Side-chain substitutions in a minibinder against an actinomycete glutaredoxin domain

The starting design was a helical minibinder of 71 residues, modelled against a glutaredoxin domain-containing protein from Actinomycetota.

Target sequence: MTQGTPTQVDLYWRPGCGFCSSLRRQLDKLSIERVEHDIWDDPSHAAVVRQHADGNETVPTVVVGDVGMVNPSAAELVAHLAQHAPHLLPDGVEAPQPGAVGRALGKIFR

Starting design: SFGKIMKLFMLMVELYDEDPELSPEDWEKIKDMMKKMSKKEILKTLAMLKKNDPDLYDVVVGKVLKWLKEN

The two are predicted to dock like this:
Amino acid sequence: MTQGTPTQVDLYWRPGCGFCSSLRRQLDKLSIERVEHDIWDDPSHAAVVRQHADGNETVPTVVVGDVGMVNPSAAELVAHLAQHAPHLLPDGVEAPQPGAVGRALGKIFR
Amino acid sequence: SFGKIMKLFMLMVELYDEDPELSPEDWEKIKDMMKKMSKKEILKTLAMLKKNDPDLYDVVVGKVLKWLKEN
Repeated sequence: MTQGTPTQVDLYWRPGCGFCSSLRRQLDKLSIERVEHDIWDDPSHAAVVRQHADGNETVPTVVVGDVGMVNPSAAELVAHLAQHAPHLLPDGVEAPQPGAVGRALGKIFR
Repeated sequence: SFGKIMKLFMLMVELYDEDPELSPEDWEKIKDMMKKMSKKEILKTLAMLKKNDPDLYDVVVGKVLKWLKEN
């Protein structure tokens, strides 16, 4: 049953990791709940990362059920959740698409 | 190089995390690093920011592009 119904987002991170800081800020802004695991705090967390990152301790690594995403953007994580675990997305958070507002602003600003 | 791209990204994130209103002193530190980088490397840093930290990208992109046009 480990592949059928993920129950949470697991974020593996460490202090001083810039990509980790960027991702955590974006996820906070989107109100995406997750369990955060500091890999420097507990060796078992680093072991989980190695399972998903080909033996490396690359962070941030996000695990949803059996799927590990190494260094995902918030947009990539949202896209994954929207497709495979939509119950873990807050209401109103959409999968990333080329933004009509962003493209319209680009045309106007030019 | 990729190392310079990572260093600039990390500097911008560090400064932003300390003070989201990037001070003139913070901007001077960013410019000092950009002077040591190619335009291609700086543009790749912006692409990395846009993907991984779009809020910070929005804060810096105008000033970085202006600096590139002037330098």

All structures were predicted, and every effect on binding was computed from those models rather than measured. The binder's Met6 and Phe9 (helix 1) and Met48 and Asn52 (helix 3) gathered around target Phe19, while its Tyr16, Asp17 and Asp53 converged on target Arg25. Further salt bridges joined binder Lys51 to target Glu76 and binder Asp55 to target Lys29. Each variant was made from the current lead, initially this design.

The first variant changed methionine 48, which lay against target Phe19, to histidine. Under this substitution, predicted binding was worse, and methionine was kept. The variant could not be placed reliably on the target, so no contacts were available to explain the loss.

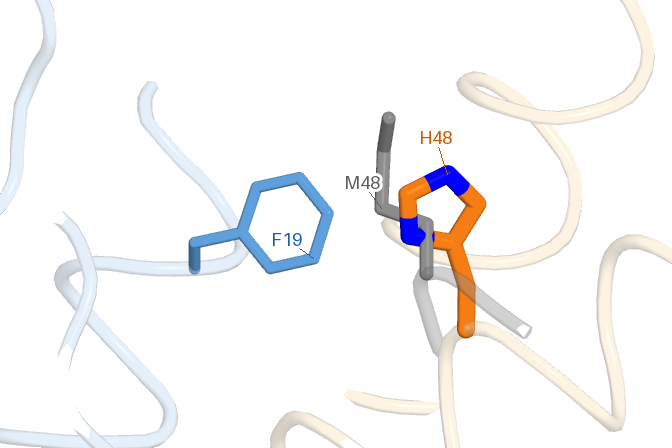
Methionine 48 to histidine beside target Phe19, with the old side chain gray, the new one orange and the target blue. Dashes in these pictures mark polar contacts in a single prediction; a bond that most other predictions lack is treated as absent in the text.

Methionine 48 was next changed to tyrosine, again beside target Phe19. The computed consequence for complex formation was a large loss. No dependable binding mode emerged; the large ring may have needed more room than this site offered.

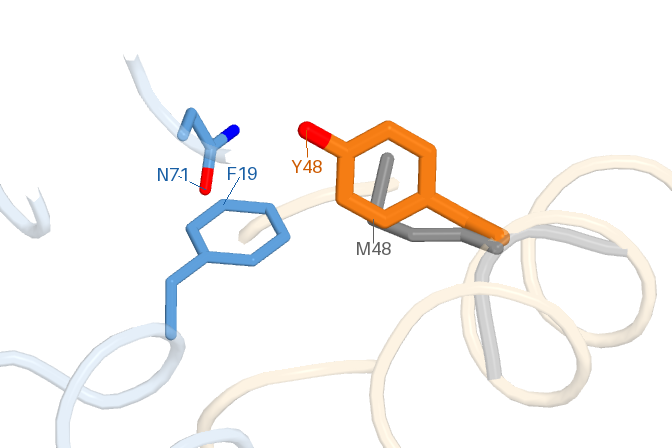
Methionine 48 to tyrosine, overlaid on the earlier pose, with target Phe19 and Asn71.

Phenylalanine 9 to glycine was paired with lysine 51 to glutamine. The phenylalanine had touched target Gly18 and Phe19, and the lysine target Ser73 and Glu76. Judged against the current lead, the pair greatly diminished predicted binding. The placement became uncertain, and either the missing ring or the missing charge could have been responsible.

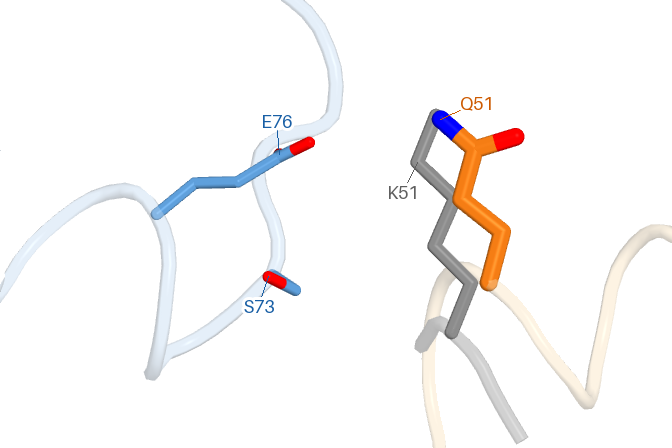
Lysine 51 to glutamine, with target Ser73 and Glu76.

Tryptophan 67, a helix 4 residue without persistent target contact, was changed to tyrosine. With this substitution, the binder was expected to track the current lead closely. Tyrosine likewise formed no lasting contact, which probably explained the indifference, and it was not carried forward.

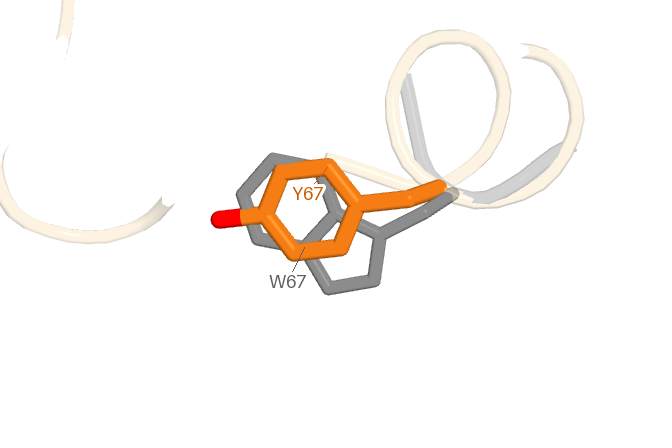
Tryptophan 67 to tyrosine, overlaid on the new pose, with no target residue nearby.

Phenylalanine 9 to methionine came with aspartate 53 to tryptophan. The ring had rested on target Gly18 and Phe19, while the aspartate, in the loop after helix 3, had hydrogen-bonded to target Ser22 and Gln26 and paired with Arg25. Under these substitutions, modelled binding was far worse. No clear arrangement was found. A bulky indole plausibly suited that polar site poorly, although neither change was tested alone.

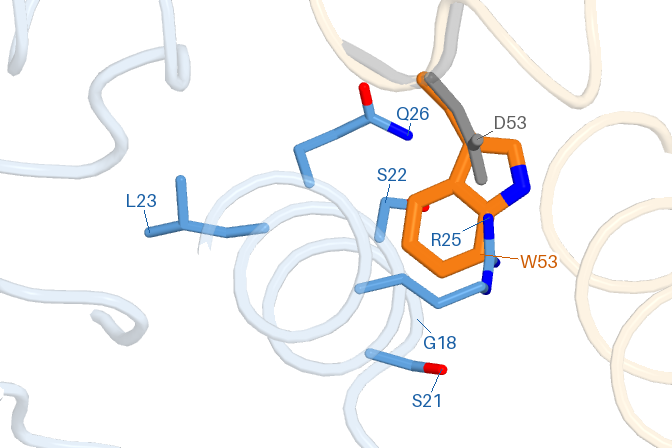
Aspartate 53 to tryptophan, overlaid on the earlier pose, with target Gly18, Ser21, Ser22, Leu23, Arg25 and Gln26.

Leucine 15 to methionine and valine 59 to lysine altered residues in helices 1 and 4 that had no consistent contact with the target. The predicted result was a large loss, with no settled binding mode. Direct contacts did not explain it, though the binder's own helix packing may have been disturbed.

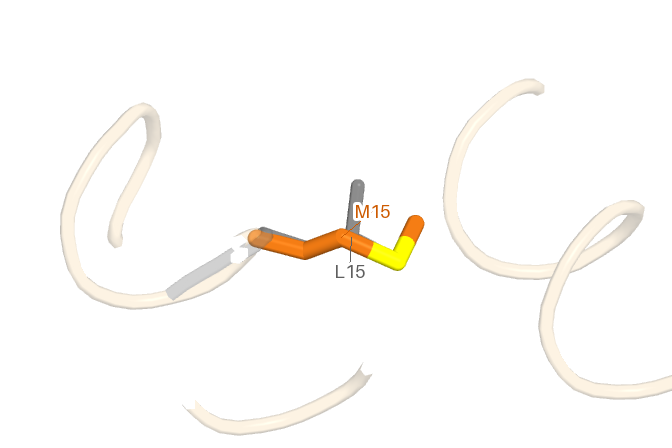
Leucine 15 to methionine, overlaid on the earlier pose, with no target residue nearby.

Lysine 51 to serine shortened the helix 3 side chain that lay along target Ser73 and reached Glu76. Relative to the current lead, it sharply reduced computed binding. The complex was poorly defined, but serine has neither the charge nor the length of lysine, suggesting that the salt bridge, the packing or both mattered.

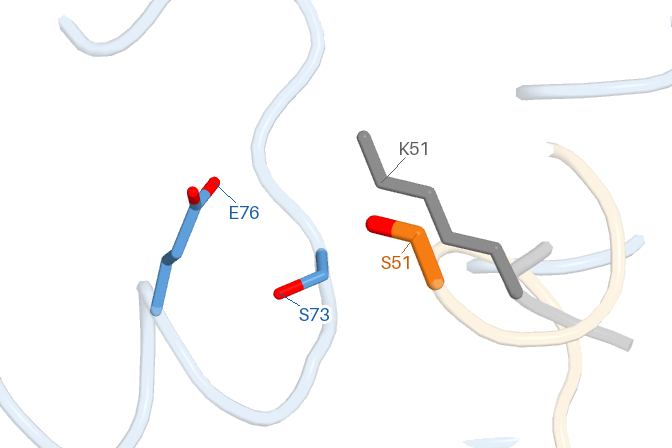
Lysine 51 to serine, with target Ser73 and Glu76.

Aspartate 17, which hydrogen-bonded to target Ser21 and formed a salt bridge with Arg25, was changed to glutamate. This binder was expected to fall far short of the current lead and had no reliable placement. Because the charge was preserved, the extra methylene group may have carried the carboxylate out of register with its partners.

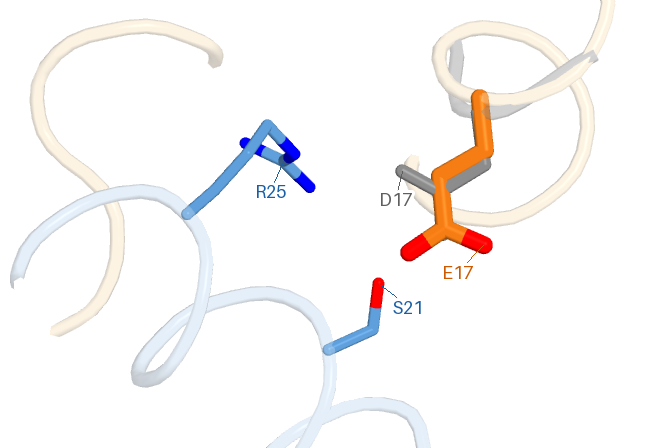
Aspartate 17 to glutamate, overlaid on the earlier pose, with target Ser21 and Arg25.

Valine 13 in helix 1, which only grazed target Gly18, Ser21, Ser22 and Arg25, was changed to asparagine. Predicted binding was worse, and the starting design remained the current lead. The new contacts were uncertain; a compact, beta-branched side chain perhaps fitted better against the target helix.

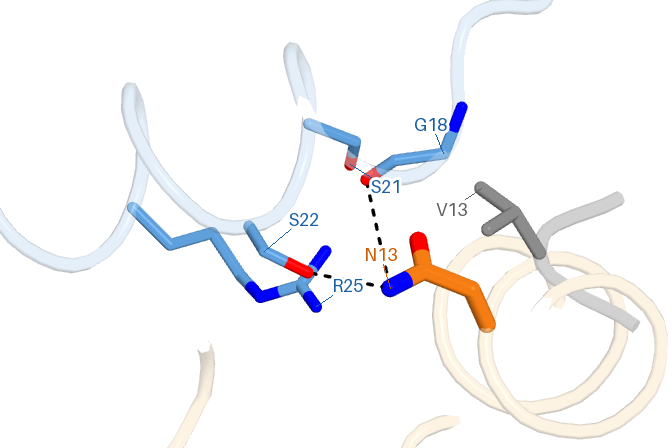
Valine 13 to asparagine, with target Gly18, Ser21, Ser22 and Arg25.

Phenylalanine 9 to tyrosine added a hydroxyl to the ring lying against target Gly18 and Phe19. The modelled consequence was a gain in binding, and this variant became the current lead. Tyr9 stayed against target Phe19 and formed a hydrogen bond to Ser22, while binder Asp53 lost its bond to target Gln26. Adding a polar anchor while preserving aromatic packing apparently outweighed that loss.

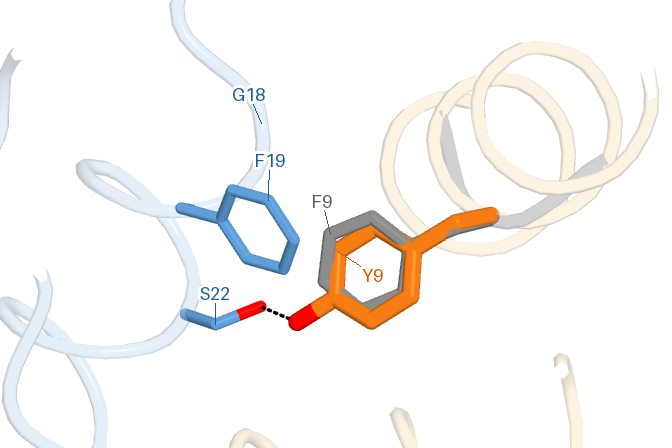
Phenylalanine 9 to tyrosine, overlaid on the new pose, with target Gly18, Phe19 and Ser22.

Tyrosine 16, which leaned on target Arg25, was then changed to arginine. Compared with the current lead, the substitution greatly weakened predicted binding. No trustworthy complex was obtained, but an aromatic ring can accommodate a neighboring arginine, whereas another positive charge would probably repel it.

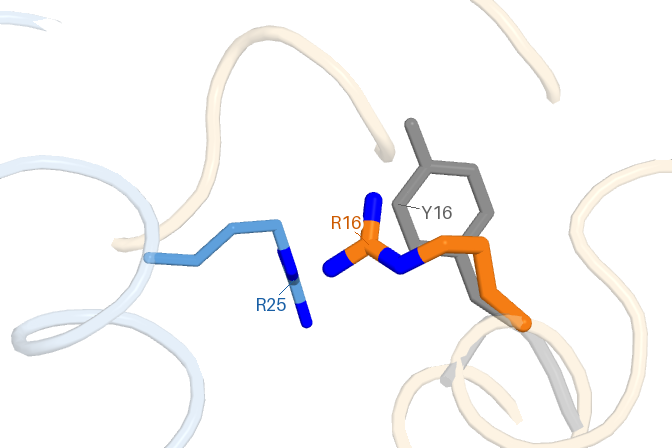
Tyrosine 16 to arginine, overlaid on the earlier pose, with target Arg25.

Valine 13 to arginine was combined with aspartate 53 to glycine. Both original residues faced target Ser22 and Arg25, the valine loosely and the aspartate through a hydrogen bond and a salt bridge. Carrying both changes, the binder was expected to underperform the current lead by a wide margin. Its position was unresolved; crowding, added positive charge and loss of the carboxylate were all possible causes.

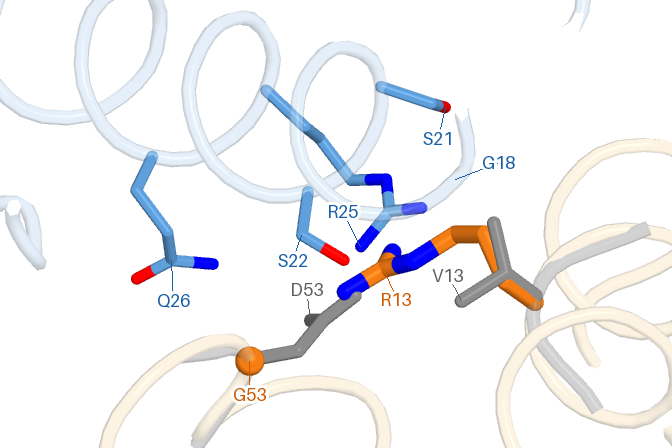
Valine 13 to arginine and aspartate 53 to glycine, overlaid on the earlier pose, with target Gly18, Ser21, Ser22, Arg25 and Gln26.

Methionine 10 to leucine accompanied lysine 51 to glutamine. The methionine had brushed target Gly16, and the lysine had engaged target Ser73 and Glu76. Under this pair, computed binding was far worse, with no convincing placement. The earlier serine variant pointed to the missing lysine, although leucine could also have contributed.

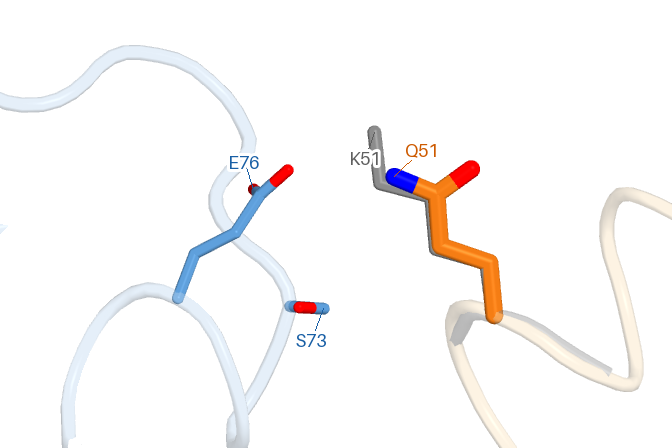
Lysine 51 to glutamine, overlaid on the earlier pose, with target Ser73 and Glu76.

Aspartate 53 to arginine reversed the charge of the loop residue that held target Ser22 and Arg25. The predicted effect on complex formation was a large loss. The geometry was uncertain, but a salt bridge had presumably given way to repulsion, consistent with the losses in both other variants lacking this aspartate.

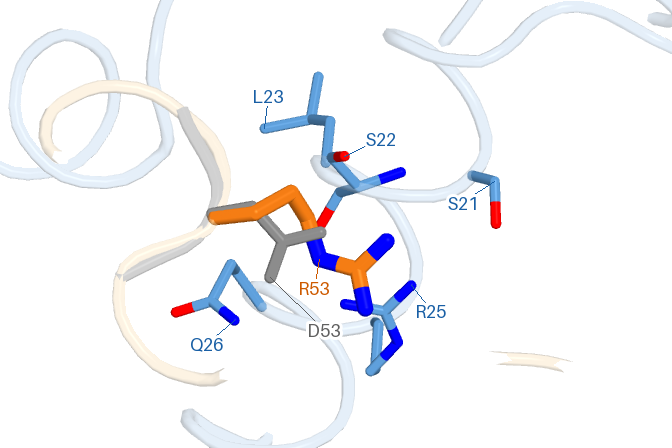
Aspartate 53 to arginine, overlaid on the earlier pose, with target Ser21, Ser22, Leu23, Arg25 and Gln26.

Valine 13 to threonine was made together with methionine 48 to histidine. The valine had skimmed target Gly18, Ser21, Ser22 and Arg25, and the methionine had flanked target Phe19. Judged against the current lead, the pair improved predicted binding, and both were carried forward. Each new residue kept its predecessor's contacts, while new packing appeared between binder Tyr9, Lys50 and Pro54 and target Ser22, Pro98 and Pro96, respectively. The binder may therefore have settled a little differently. Histidine had been unfavorable in the starting design, so its effect either depended on Tyr9 or Thr13 or was outweighed; neither substitution could be credited alone.

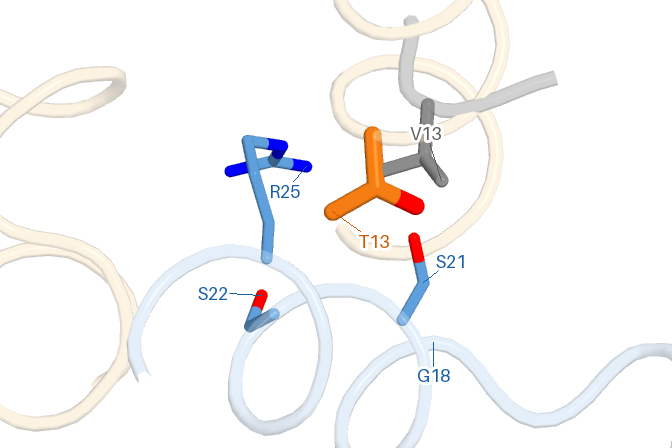
Valine 13 to threonine, with target Gly18, Ser21, Ser22 and Arg25.

Aspartate 19 to asparagine, in a binder loop without stable target contact, was coupled with histidine 48 to phenylalanine, beside target Phe19. With these included, the binder was expected to bind far less well than the current lead. No secure placement resulted. The loss echoed that with tyrosine at position 48 and suggested a size limit, though the loop change might also have mattered.

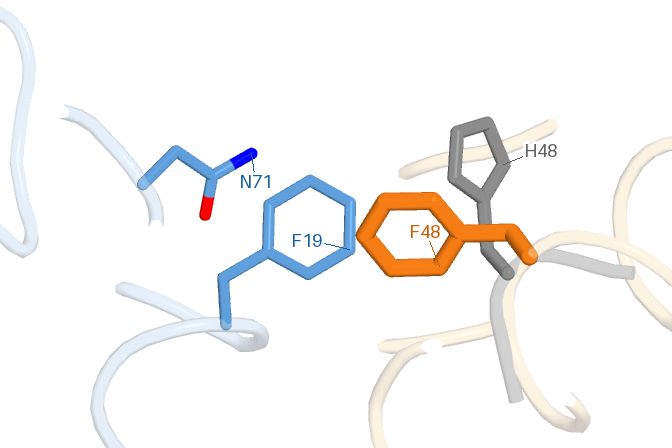
Histidine 48 to phenylalanine, overlaid on the earlier pose, with target Phe19 and Asn71.

Methionine 10 in helix 1, by then in glancing contact with target Gly16 and Gly18, was changed to threonine. Under this substitution, modelled binding was better, and the variant became the current lead. Thr10 sat against target Gly18. Since glycine leaves the backbone exposed, a short side chain may have allowed a closer fit there.

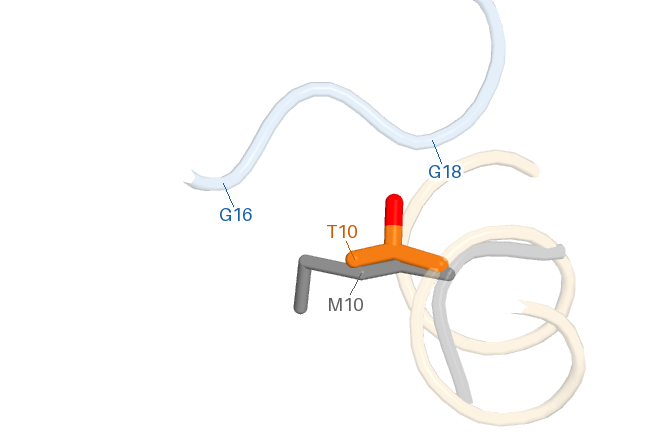
Methionine 10 to threonine, with target Gly16 and Gly18.

This design was the best overall, combining Tyr9, Thr10, Thr13 and His48. It was predicted to bind far better than the starting design, and its interface was modelled with confidence.

Final design: SFGKIMKLYTLMTELYDEDPELSPEDWEKIKDMMKKMSKKEILKTLAHLKKNDPDLYDVVVGKVLKWLKEN

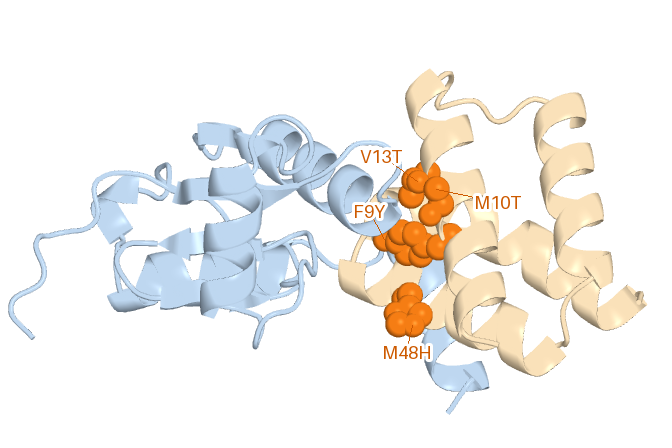
The final complex, with the target pale blue, the binder pale orange and the substituted side chains as orange spheres.

Taken together, the predictions favored a binder that surrounded target Phe19 with Met6, Tyr9, His48 and Asn52, with position 9 supplying both an aromatic ring and a hydroxyl for target Ser22. Opposite target Gly18 they favored compact side chains, namely threonines at positions 10 and 13, although only the former was tested alone. Around target Arg25 they favored an aromatic residue at 16 and short acidic residues at 17 and 53, and opposite target Glu76 a lysine at 51. In the final model, helices 3 and 4 also met the target's C-terminal segment: binder Tyr57 and Asp58 hydrogen-bonded to its backbone, and binder Leu43, Val61 and Leu65 covered the hydrophobic patch of target Leu105 and Phe109. No variant probed those binder positions.

The predictions disfavored positive charge near target Arg25, lengthening binder Asp17, removing Lys51 or Asp53, asparagine at 13, and tyrosine or probably phenylalanine at 48. They favored keeping the charged contacts intact while refining the fit around target Gly18, Phe19 and Ser22.